The starting design is an 83-residue helical minibinder that lies against its target, an HTH arsR-type domain-containing protein, mainly through its second and fourth helices.

Target sequence: MCPVKRHEIAFPPAANQLDVAAGLFRAMADPTRLLLMVALLRAELSVGELVERCGRPQSTVSRQLAVLRQAGLLTARRDGAHVHYRLTNIHVADMLTQALGHAEHLAGNLPHDHASE

Starting binder: MPETPEEVLRRVLRTGREADIMALYDMLEGGISSETAEDLYRIIVEHALESEDTDIADDLINGLYNMGYISEEELERYYRLVQ

On binder helix 2, Glu18 pairs with target Arg33, while Asp26 and Glu29 pair with target Arg63. On helix 4, Asp55 and Asp59 hold target Arg69, and helix 5 rests against target Arg78 and Ala81.

All structures and changes in binding here are computed, not measured. Each variant is built on and compared with the reference, the best design so far.

## Variant 1: D26Q/D59Y

Problem: Is D26Q/D59Y likely to gain or lose affinity?

Solution: Likely to lose a great deal. The edits remove the acids that pair with target Arg63 and Arg69, and no reliable bound structure emerges. Either edit could be responsible.

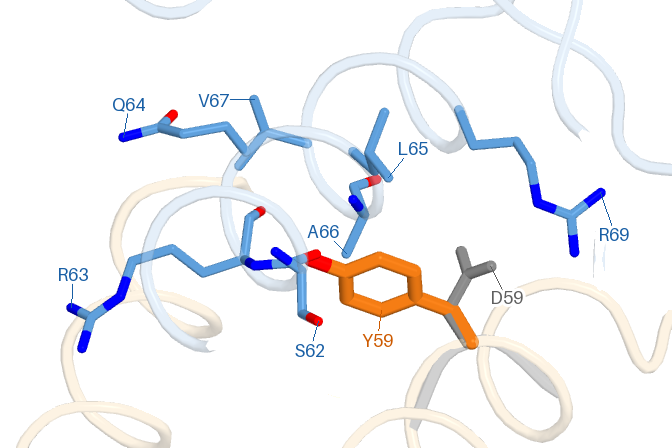
D59Y overlaid on the reference pose near target Arg63, Ala66 and Arg69, with the old side chain gray, the new one orange and target residues blue. These views use one predicted model apiece and draw its polar contacts as dashes; only those that persist from model to model count as bonds in the text.

## Variant 2: E29Q

Problem: Is E29Q harmful or helpful?

Solution: Very harmful, by prediction. Glu29 hydrogen-bonds to target Ser59 and forms a salt bridge with target Arg63. Glutamine keeps the shape without the charge, and the binder's placement becomes uncertain, suggesting that the charge matters.

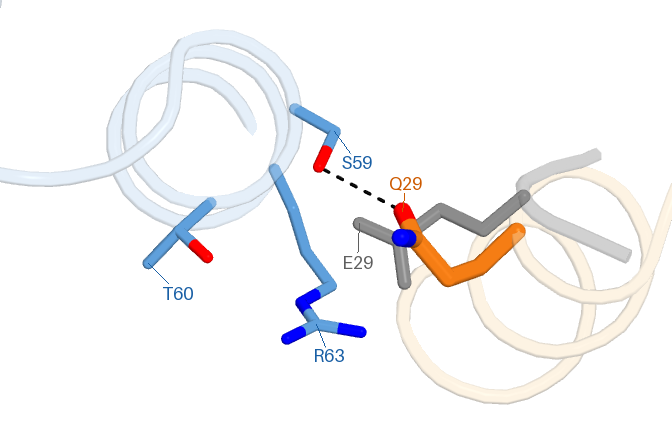
E29Q beside target Ser59 and Arg63.

## Variant 3: E18K

Problem: If E18K were made, would binding suffer?

Solution: Yes, predicted binding suffers badly, with no dependable pose. Glu18 pairs with target Arg33 and leans on target Val67. Lysine probably turns attraction to that arginine into repulsion.

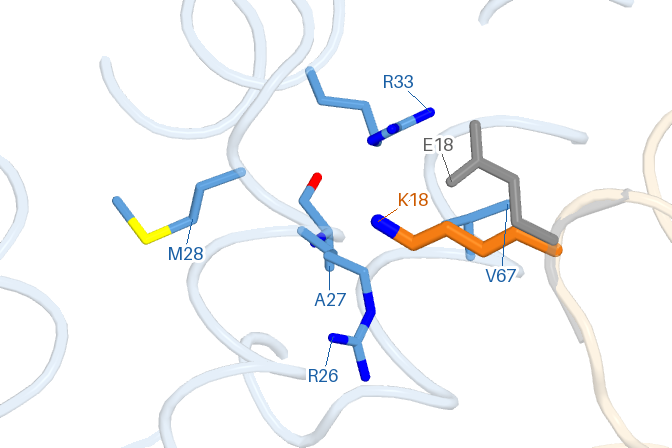
E18K overlaid on the reference pose near target Arg33 and Val67.

## Variant 4: E18A/Y25F

Problem: Should E18A/Y25F raise or lower affinity?

Solution: A steep drop is expected. Alanine cannot pair with target Arg33, and phenylalanine takes the hydroxyl off a ring lying against target Ser62 and Arg63. The complex is too uncertain to separate these effects.

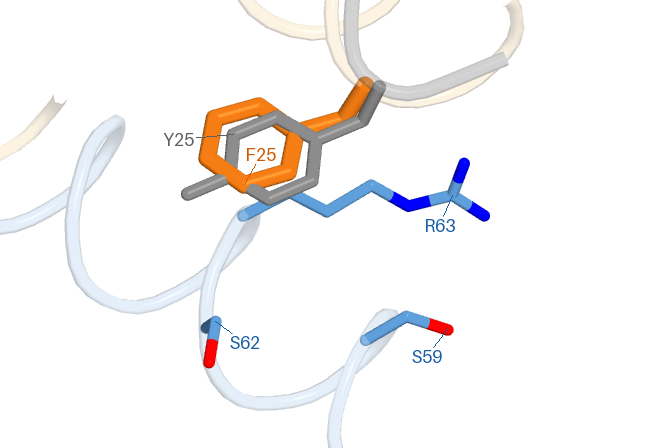
Y25F beside target Ser59, Ser62 and Arg63.

## Variant 5: E29M/D55N

Problem: Does E29M/D55N help or harm?

Solution: It does great harm in the model, which finds no convincing fit. The edits neutralize partners of target Arg63 and Arg69, plausibly loosening helices 2 and 4 together.

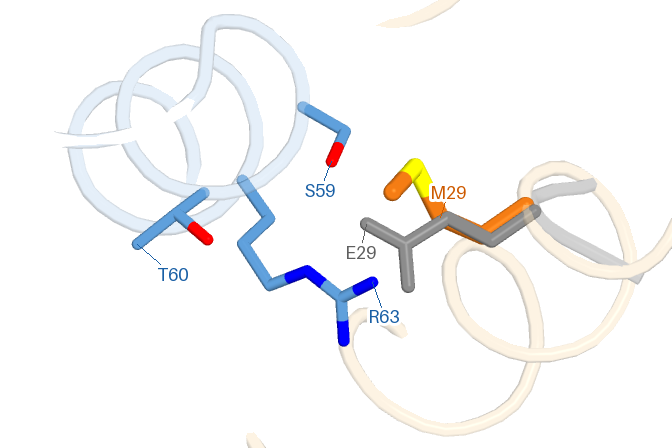
E29M overlaid on the reference pose near target Ser59 and Arg63.

## Variant 6: N62L/N66L

Problem: Would binding suffer with N62L/N66L?

Solution: No, predicted binding improves, and this becomes the reference. On helix 4, Asn62 only grazes target Ala81 and Val83, whereas Leu62 settles against that valine. Leu66 keeps the contacts with target Gln58 and adds target Val47. Tyr25 also gains a hydrogen bond to target Ser62. Leucines seem to suit this nonpolar patch, though neither is tested alone.

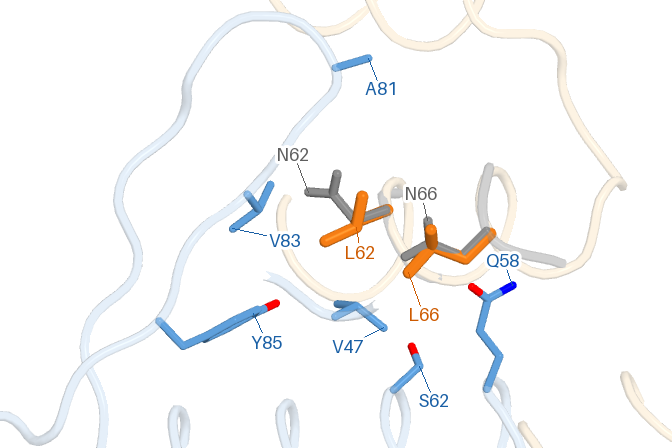
N62L/N66L near target Val47, Gln58 and Val83.

## Variant 7: E29D

Problem: Assess whether E29D gains or loses affinity.

Solution: Likely neither; predicted affinity holds, and the reference stays. The shorter aspartate gives up packing against target Ser59 but keeps the hydrogen bond to it and the salt bridge to target Arg63. Charge appears to matter more than length.

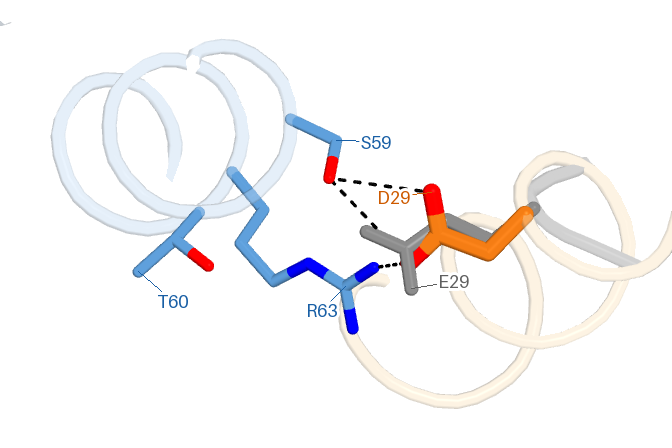
E29D beside target Ser59 and Arg63.

## Variant 8: I56L

Problem: Is I56L harmful or helpful?

Solution: Helpful, by prediction, so it joins the reference. Both isomers rest on target Gln70 from helix 4. Asp59 switches its hydrogen bond from target Gln70 to target Tyr85, and Tyr25 loses its bond to target Ser62. Leucine may seat the helix better, but the contacts give no clear cause.

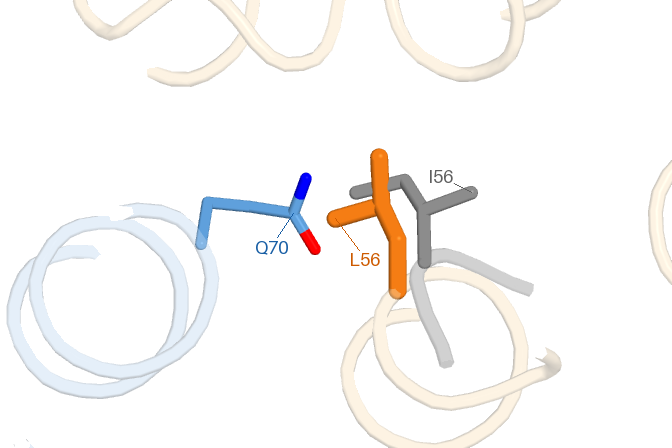
I56L beside target Gln70.

## Variant 9: I21R/D55E

Problem: If I21R/D55E were made, would binding weaken?

Solution: Yes, modelled binding weakens sharply, leaving no trustworthy pose. Arginine puts bulk and charge where Ile21 meets the nonpolar target Ala66 and Val67, while glutamate lengthens a partner of target Arg69. Either could spoil the fit.

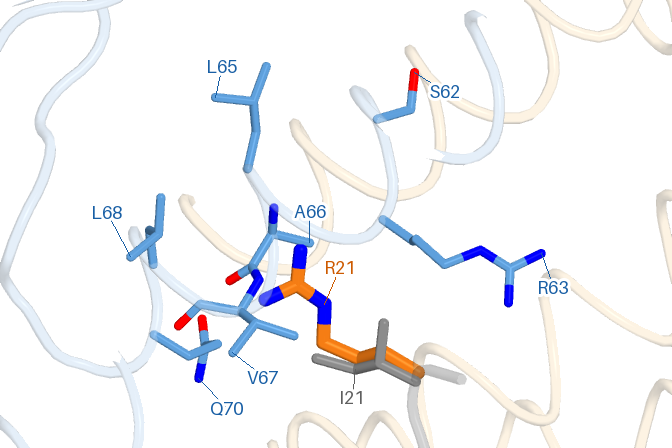
I21R overlaid on the reference pose near target Ala66 and Val67.

## Variant 10: G16H/L62M

Problem: Is G16H/L62M likely to gain or lose affinity?

Solution: Likely to lose heavily. His16, in a loop, hydrogen-bonds to target Gln70, which glycine hardly reaches, and Met62 still covers target Val83. However, Ile21 leaves target Ala66 and Val67, and Asp59 loses its bond to target Tyr85. New contacts, including a salt bridge from Asp58 to target Arg78, apparently cannot compensate.

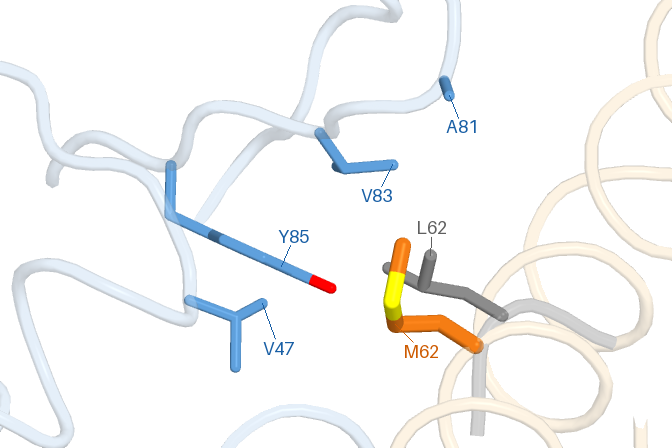
L62M near target Val47, Val83 and Tyr85.

## Variant 11: L56H/Y79E

Problem: Does L56H/Y79E help or harm?

Solution: The predicted harm is large, and the binder cannot be placed reliably. Leu56 lies against target Gln70, and Tyr79, on helix 5, against target Arg78. Glutamate might seem a natural partner for that arginine, but lost packing at either site may cost more.

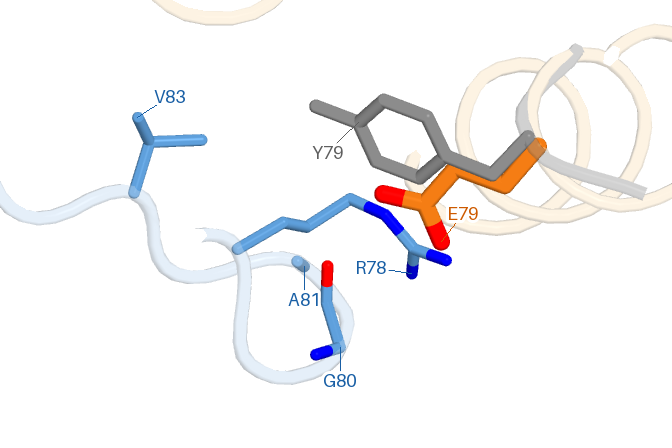
Y79E overlaid on the reference pose near target Arg78.

## Variant 12: E18A

Problem: Would binding suffer with E18A alone?

Solution: Yes, computed binding suffers greatly. Ala18 still touches target Val67, but the salt bridge to target Arg33 is gone. Together with E18K, this points to the negative charge as the essential feature.

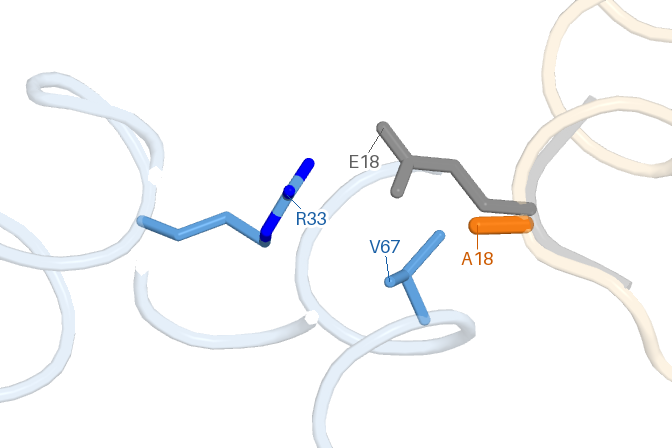
E18A beside target Arg33 and Val67.

## Variant 13: D55E/Q83L

Problem: Should D55E/Q83L raise or lower affinity?

Solution: A large fall is expected. Glu55 still contacts target Arg69 but forms no salt bridge, and Asp59 loses its bond to target Tyr85. The binder's last residue only brushes target Arg78 in either form. The longer acid is the likelier culprit, though it is never tested alone.

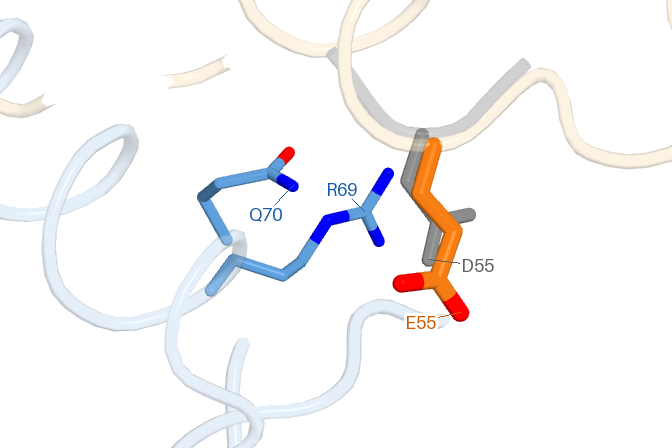
D55E beside target Arg69 and Gln70.

## Variant 14: E72K

Problem: Is E72K harmful or helpful?

Solution: Harmful, the prediction says. Glu72 on helix 5 rests against target Ala81, which lysine scarcely reaches. Positive charge may also be unwelcome near this arginine-rich face.

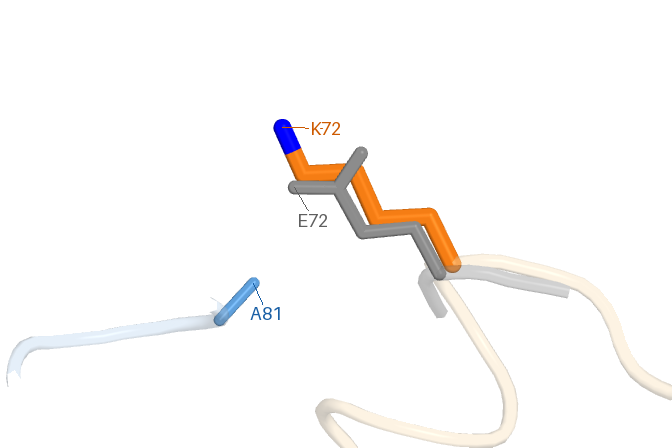
E72K beside target Ala81.

## Variant 15: D58N

Problem: If D58N were made, would binding suffer?

Solution: Yes, predicted binding declines. Asp58 on helix 4 only skims target Arg69, and asparagine makes no lasting contact. Asp55 loses its backbone hydrogen bond with that arginine, and Asp59 its bond to target Tyr85. An acid may help here through longer-range attraction.

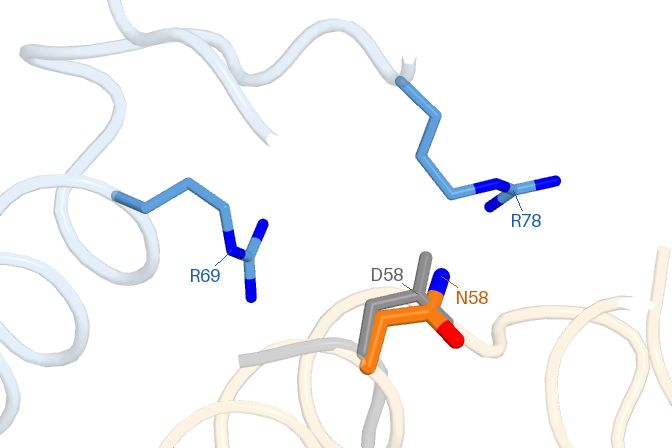
D58N near target Arg69 and Arg78.

## Variant 16: E29D/E76L

Problem: Assess whether E29D/E76L gains or loses affinity.

Solution: It is predicted to gain, and both edits enter the reference. Glu76 on helix 5 has no stable partner, whereas Leu76 lies against target Gly80 and Ala81. Asp29 keeps its bonds to target Ser59 and Arg63. Since E29D alone is neutral in variant 7, the leucine probably supplies the benefit.

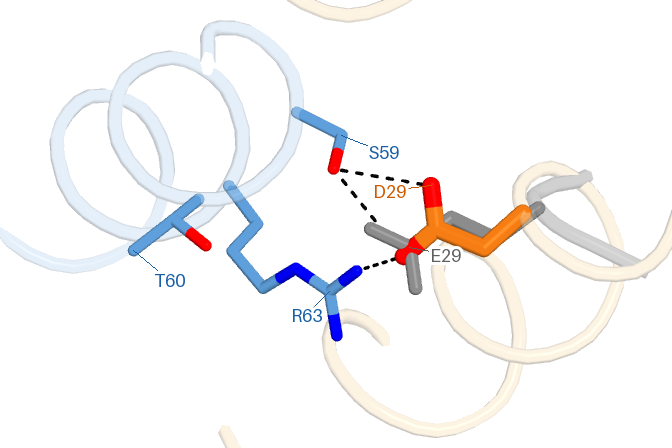
E29D near target Ser59, Thr60 and Arg63.

## Variant 17: E72L/Y79L

Problem: Does E72L/Y79L help or harm?

Solution: It severely harms modelled binding, and no clear pose remains. Helix 5 loses both the acid beside target Ala81 and the ring against target Arg78. Leucine apparently cannot replace at least one of them.

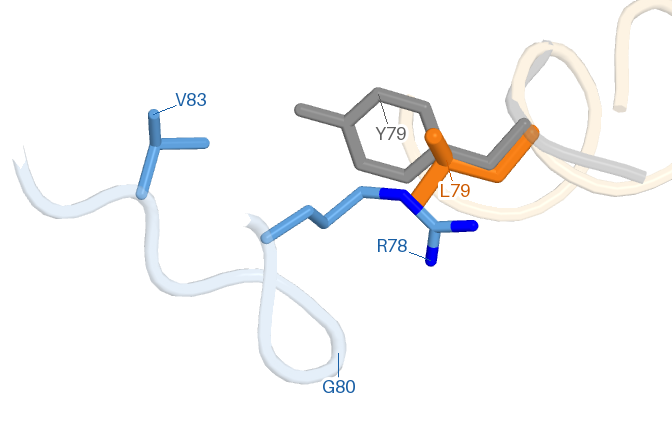
Y79L overlaid on the reference pose near target Arg78.

## Variant 18: L56M/L76E

Problem: Would binding weaken with L56M/L76E?

Solution: Yes, it is expected to weaken. Met56 keeps the contact with target Gln70, but Glu76 gives up target Gly80 and Ala81. This fits a useful role for Leu76, although methionine may share the blame.

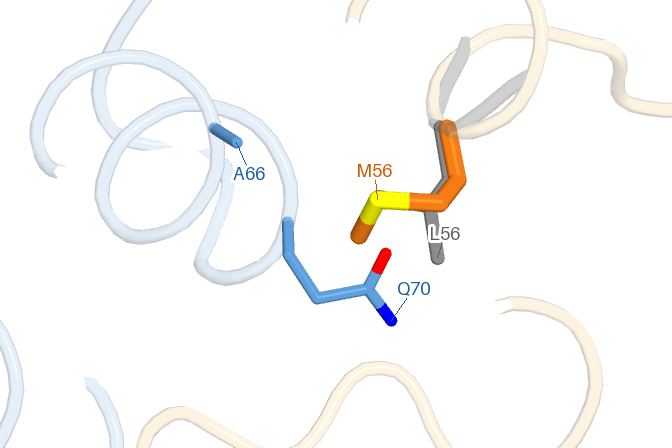
L56M near target Ala66 and Gln70.

## Variant 19: E72I

Problem: Is E72I likely to gain or lose affinity?

Solution: A large loss is predicted, with no credible bound arrangement. Glu72's modest contact with target Ala81 does not explain so much. Lost negative charge and isoleucine's weaker preference for helices may both contribute.

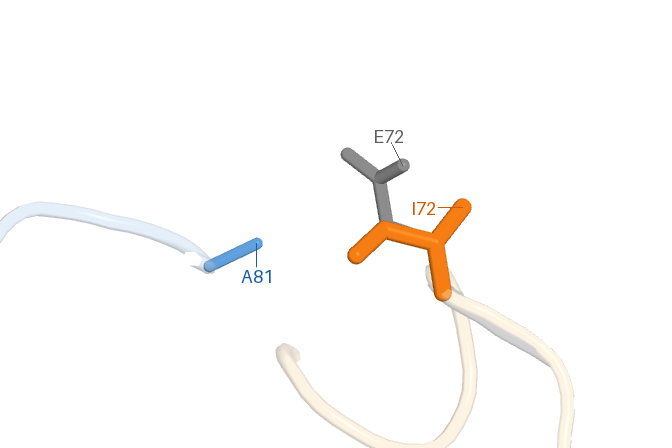
E72I overlaid on the reference pose near target Ala81.

## What this target wants

The best design is variant 16, which carries E29D/I56L/N62L/N66L/E76L and is predicted to bind far better than the start, with a confidently modelled interface.

Final binder: MPETPEEVLRRVLRTGREADIMALYDMLDGGISSETAEDLYRIIVEHALESEDTDLADDLILGLYLMGYISEEELLRYYRLVQ

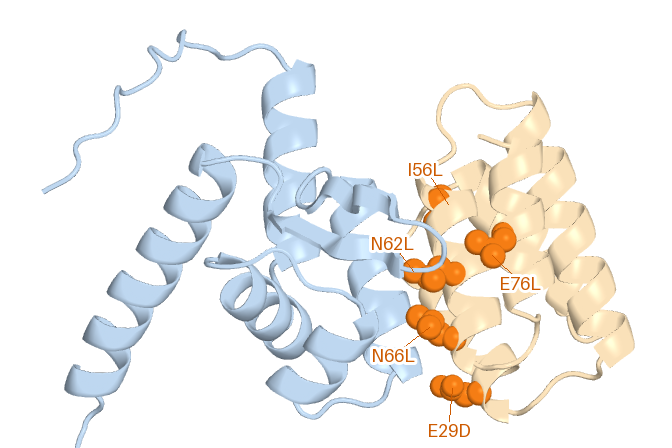
The final complex, with the target pale blue, the binder pale orange and side chains that differ from the start as orange spheres.

The predictions favor acids facing the target's arginines: Glu18 for target Arg33, Asp26 and either acid at position 29 for target Arg63, and Asp55 and Asp59 for target Arg69. Asp58 and Glu72 are also worth keeping, despite their modest contacts.

Around these charges, they favor nonpolar packing: Ile21 on target Ala66 and Val67, Leu56 on target Gln70, Leu62 and Leu66 on target Val83 and Val47, and Leu76 on the target's Gly80–Ala81 loop. Tyr25 and Tyr79 lie against target arginines, though they, like several of these residues, are only edited in pairs.

They argue against neutralizing or reversing the acids that touch the target and, less certainly, against lengthening Asp55 or putting charges at packing positions. The most promising place for a leucine is where a polar side chain leaves nearby nonpolar target surface uncovered.